# A helical minibinder against an Immunity protein 35 domain-containing protein

Target, from Flavobacteriales: MNLTEKEAIELGLKIMKDISFLFDESDNIIAVYTDKSETKVISNNSWLVGFPYGKEDYGRNVGANLIIDDELKKGIDISFRNGSITLGYDEEKDKYFVAKKFP

Starting binder, 70 residues: SPEKRRALRRVLKSFEEAYRELEERLRAEAAEHGVFGKEAYEEYVRTSPLGHTYRRVYYVVLILEVALSQ

Modelled complex:
Amino acid sequence: MNLTEKEAIELGLKIMKDISFLFDESDNIIAVYTDKSETKVISNNSWLVGFPYGKEDYGRNVGANLIIDDELKKGIDISFRNGSITLGYDEEKDKYFVAKKFP
Amino acid sequence: SPEKRRALRRVLKSFEEAYRELEERLRAEAAEHGVFGKEAYEEYVRTSPLGHTYRRVYYVVLILEVALSQ
């Protein structure tokens, strides 16, 4: 474990700000650590950082879930109910950007 | 904490619903593009934009299931 929970949340907040992703700041941010061996779908140990964004429809508001690679200390992607974003990182500006949106 | 676990379960339930809805959309979209048969469908899931989101949503479900099993 290279990032603490607090550091993972702070990096997550920076990422969401960099890409102007809106979420409900009045709700709790969720952070969950995952060992790569437990899921076998991630390449490194990771933090899942969840950002609620209020109730958008009938009981189905979940927010956005950001995956942070704990070894690289980098945001990888964001998933939400009907889409996902692959993140890019500009090292010169220390700024994340939306590399690709899916679908 | 009990509050955190309740929040995780709520997110898991919602993403499981999203996963099922994405699968329905993906099968319908595949059929519209003339994709028939198991192997062709699996390739469509691997390569299509909607398939990409479907797989990423599934990864979140797996992560949450592991977290809640602990």

The site is a surface of β-strands and adjoining loops. It combines hydrophobic target residues, including I30, V32, V41, L48 and F102, with polar ones such as N65, D77, S84 and T86. The binder lays helices 1 and 3 across it.

All structures and binding outcomes here are computational predictions, and none has been measured. Each variant is compared with its parent sequence, the best design up to that point.

## A18L

The binder's A18, in helix 1, rests against target R81. Relative to the parent sequence, predicted binding deteriorates with A18L. The variant has no reliable modelled pose, but the larger leucine may crowd a space suited to alanine.

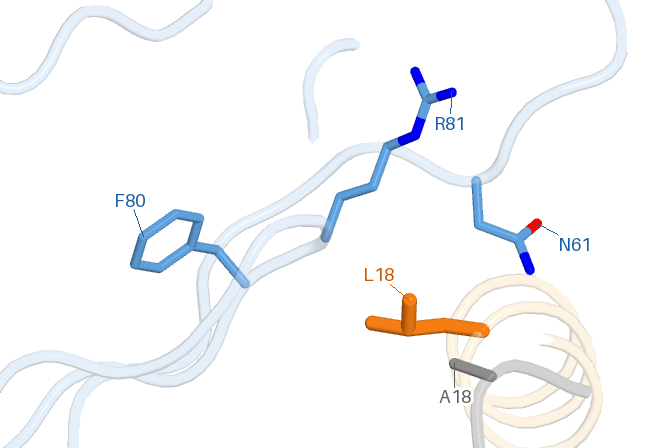
A18L near target N61, F80 and R81, with the old side chain gray, the new one orange and target residues blue. Here and below, any dashes link polar atoms that lie close in one sampled model; the discussion ignores those that don't recur across predictions.

## T53K

In binder helix 3, T53 lies against target G83 and hydrogen-bonds to S84 and the backbone of F102. Carrying T53K, the binder is predicted to bind far worse. The complex cannot be modelled with confidence; a long, charged lysine probably cannot reproduce threonine's close polar fit.

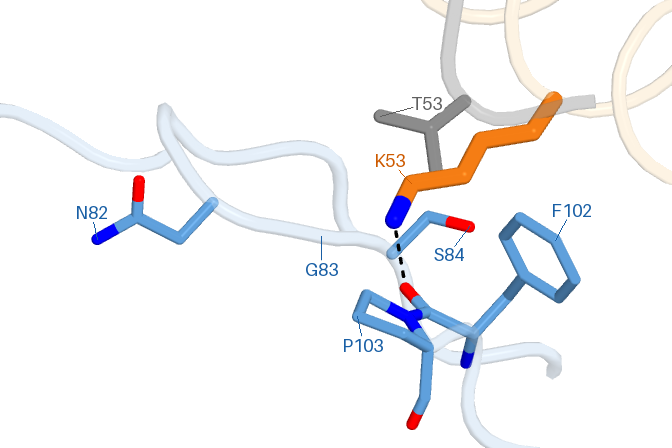
T53K beside target G83, S84 and F102.

## Y59N

Farther along helix 3, Y59 leans on target V41. Y59N greatly hinders predicted binding. No dependable pose emerges, though the short, polar asparagine plausibly loses the packing that tyrosine supplies.

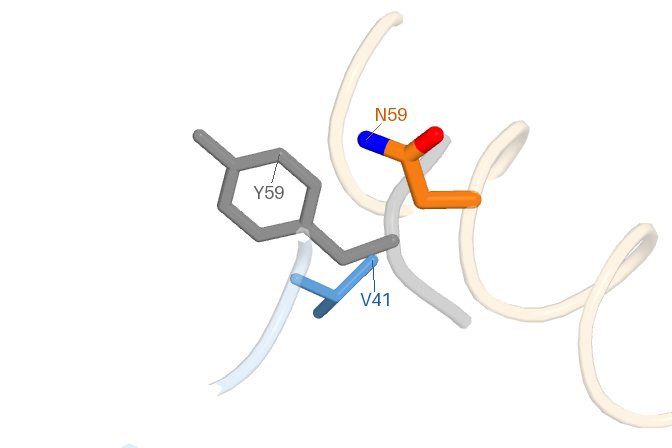
Y59N beside target V41.

## V11H

The binder's V11, in helix 1, only grazes target I30, V62 and N65. With V11H, the computed verdict is much weaker binding. The variant's placement is uncertain, but a bulkier, more polar ring may fit poorly where valine sits.

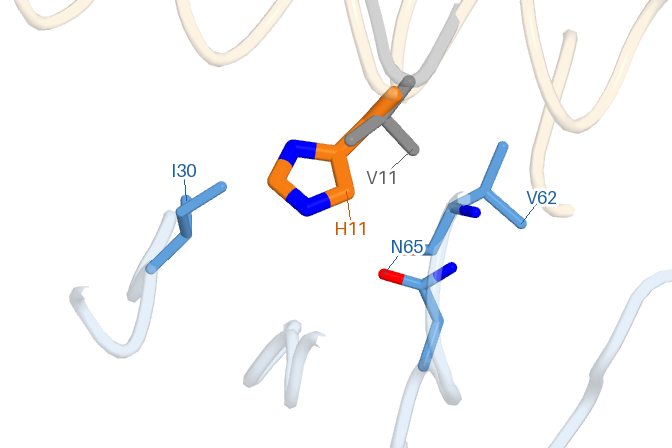
V11H, laid onto the parent's pose, with target I30, V62 and N65.

## P49Q

P49 in binder helix 3 sits against target P103. The binder with P49Q is expected to bind far less avidly. Without a trustworthy pose, the cause is open: proline may contribute compact nonpolar packing, backbone rigidity or both. The starting design remains the parent sequence.

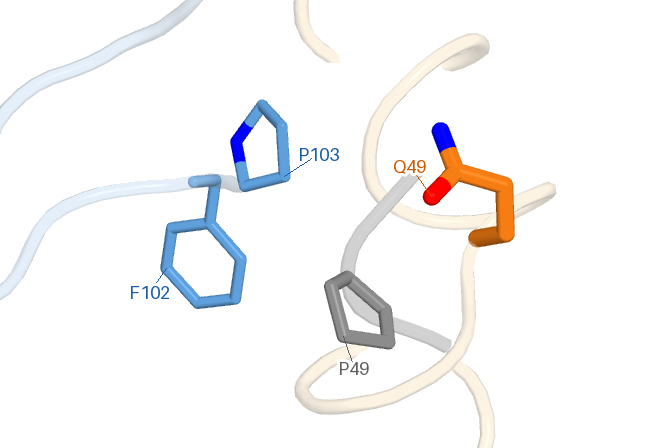
P49Q near target F102 and P103.

## Y59R

This change puts arginine in place of the binder tyrosine that contacts target V41. Predicted binding improves greatly, and Y59R is carried forward.

R59 keeps the V41 contact, reaches target I42 and forms a salt bridge with D77. Binder R56 also gains packing against D77 and hydrogen bonds to target S84 and T86. Arginine seems to suit this mixed surface because its hydrocarbon stem covers nonpolar residues while its charged tip reaches the carboxylate. Tyrosine offers the packing without the charge, and asparagine probably neither.

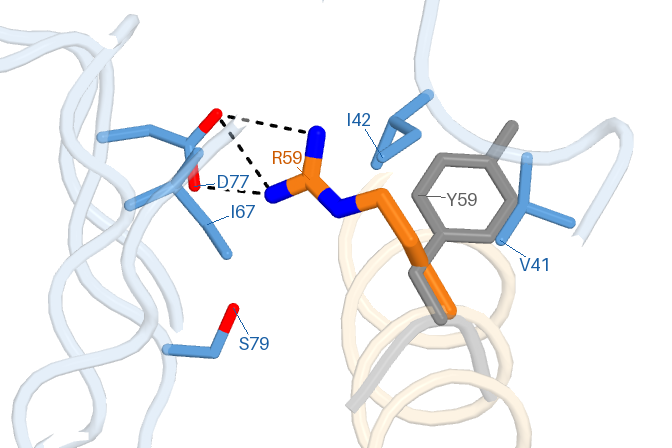
Y59R among target V41, I42, I67 and D77.

## H52I

H52 in binder helix 3 contacts target F102. Carrying H52I, the binder is predicted to bind better, and the change is kept. I52 still meets F102, while binder T53 gains packing against target S84 and binder R56 against F102. A wholly nonpolar side chain is probably the better partner for this phenyl ring.

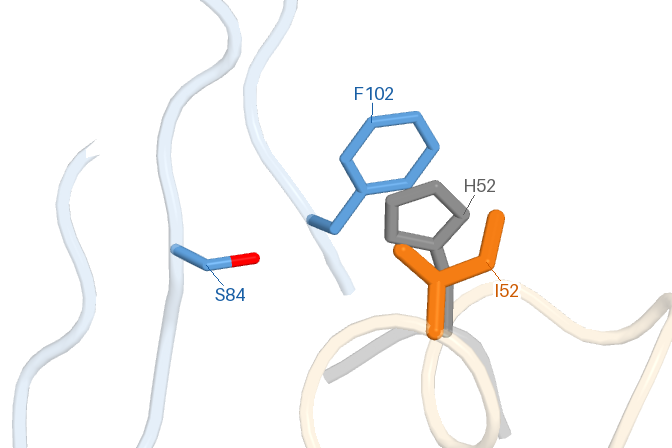
H52I with target S84 and F102.

## I52D

Aspartate now replaces the binder isoleucine lying against target F102. I52D hinders modelled binding, so isoleucine stays. D52 also touches F102, as histidine and isoleucine do, which suggests that the chemistry of the contact matters: a carboxylate gives up hydration beside an aromatic ring for little return.

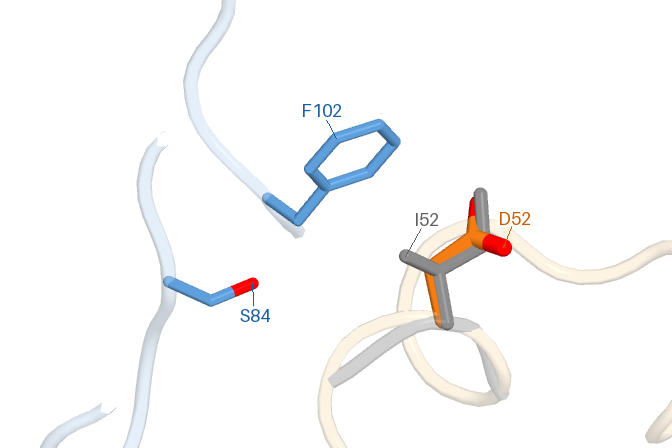
I52D with target S84 and F102.

## F15N

In binder helix 1, F15 lies across target N65, S79 and F80. The computed verdict on F15N is improved binding, and it joins the parent sequence.

N15 hydrogen-bonds to target N65. Elsewhere, binder I63 gains contact with target I42, while binder E17 loses a salt bridge to target R81. This partly polar patch appears to prefer a small hydrogen-bonding partner to a broad aromatic one.

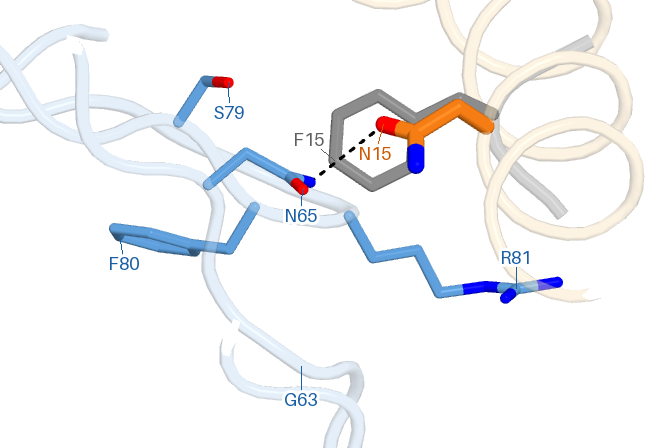
F15N among target N65, S79 and F80.

## Q70H

Q70, in the binder's terminal loop, hydrogen-bonds to target E38. The binder with Q70H is expected to bind about as avidly as the parent sequence, which is retained. Histidine also bonds to E38, likely making the two residues interchangeable here.

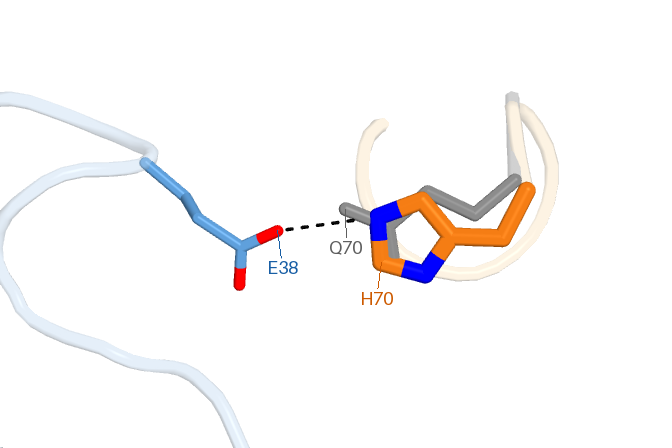
Q70H beside target E38.

## R25N

R25 in binder helix 1 makes only glancing contact with target N82 and P103. Predicted binding is essentially unchanged with R25N, and arginine stays. N25 has no persistent target contact, consistent with a peripheral position that contributes little.

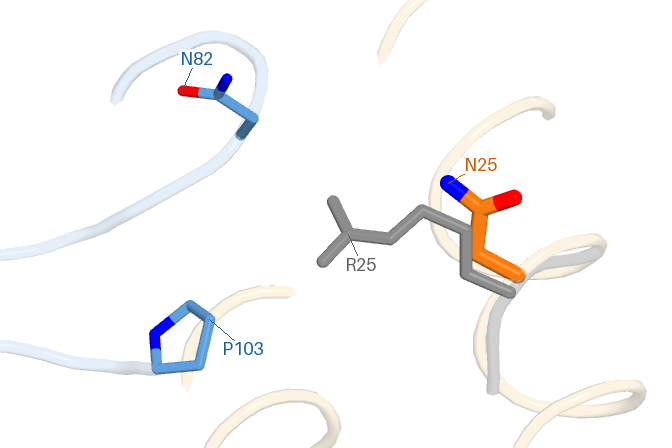
R25N near target N82 and P103.

## L64F

L64 in binder helix 3 rests on target L48. Carrying L64F, the binder is predicted to bind worse, so leucine is retained.

F64 touches both V32 and L48 of the target, and binder I63 gains contact with target T34. In helix 1, however, L8 loses target I30 and V32, and V11 loses I30. The larger ring may win its own contacts by displacing the neighboring helix.

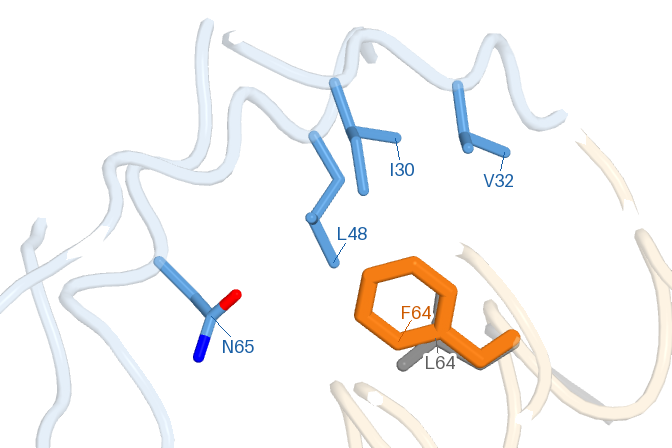
L64F among target I30, V32 and L48.

## E21Q

E21 in binder helix 1 forms a salt bridge with target R81. E21Q is roughly neutral for predicted binding and is not adopted. Q21 makes no lasting target contact, so the bridge seems to add little, as is common for ion pairs exposed to water.

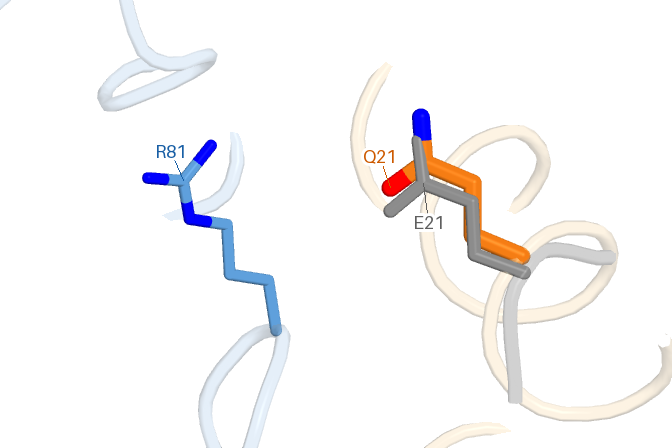
E21Q beside target R81.

## R56S

R56 in binder helix 3 lies against target D77 and F102, pairs with the charge of D77 and hydrogen-bonds to S84 and T86. The computed verdict on R56S is far weaker binding, and arginine stays.

Serine only brushes target D77, S79 and S84. Binder T53 loses its packing and backbone hydrogen bond with S84, and binder R59 loses target I42, although binder N15 gains a hydrogen bond to the backbone of target V62. R56 probably supports its neighbors' contacts as well as making its own.

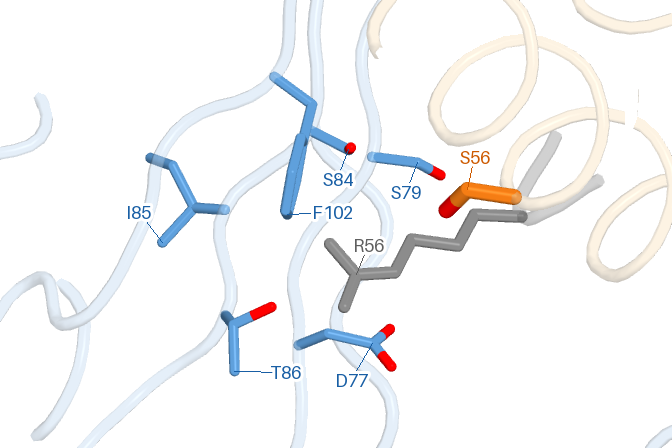
R56S among target D77, S84, T86 and F102.

## E17Y

E17 in binder helix 1 now scarcely reaches target R81. The binder with E17Y is expected to bind about as avidly as the parent sequence, which is kept. Tyrosine settles against R81, but this added contact brings no evident benefit.

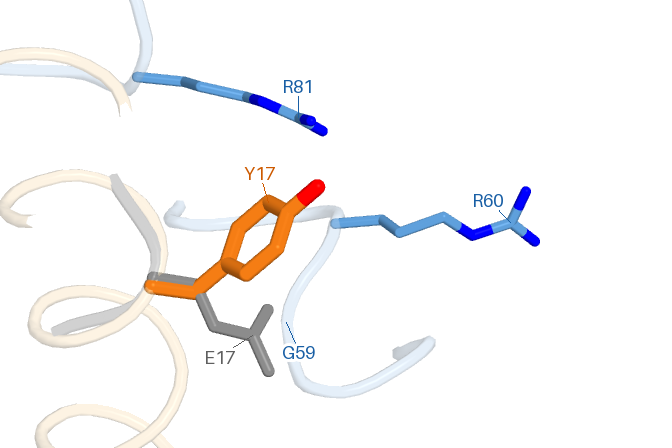
E17Y near target G59, R60 and R81.

## R56I

Isoleucine replaces the binder arginine that engages target D77, S84, T86 and F102. Predicted binding deteriorates sharply, and the change is dropped. I56 touches D77 without a salt bridge or hydrogen bonds, and binder T53 loses its bond to the backbone of target S84. Together with R56S, this suggests that neither a small polar group nor hydrophobic bulk replaces arginine's reach and charge.

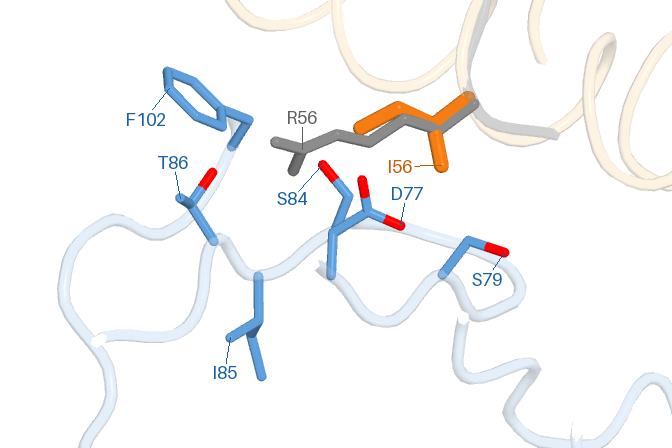
R56I among target D77, S84, T86 and F102.

## The final design

The best design carries F15N/H52I/Y59R. Its interface is modelled with confidence, and it is predicted to bind far better than the start.

Final sequence: SPEKRRALRRVLKSNEEAYRELEERLRAEAAEHGVFGKEAYEEYVRTSPLGITYRRVYRVVLILEVALSQ

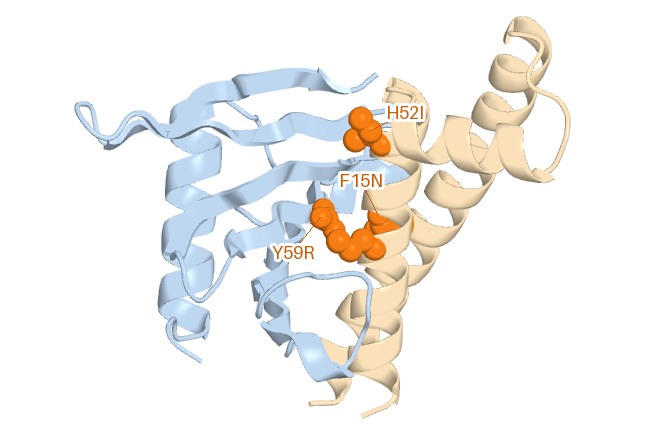
The final complex, with the target pale blue, the binder pale orange and the F15N/H52I/Y59R side chains as orange spheres.

## What this target wants from a binder

The predictions favor a polar core on binder helix 3: arginines at 56 and 59 paired with target D77, and threonine at 53 bonded to target S84. Beside it, they favor nonpolar P49 and I52 against target P103 and F102. On helix 1, a small hydrogen-bonding residue at 15 suits target N65.

They disfavor enlarging binder V11, A18 or L64, replacing P49 with glutamine or T53 with lysine, putting an acid at 52, and shortening the side chains at 56 or 59. Binder positions 17, 21, 25 and 70 each tolerate the one change tried and appear to offer more freedom.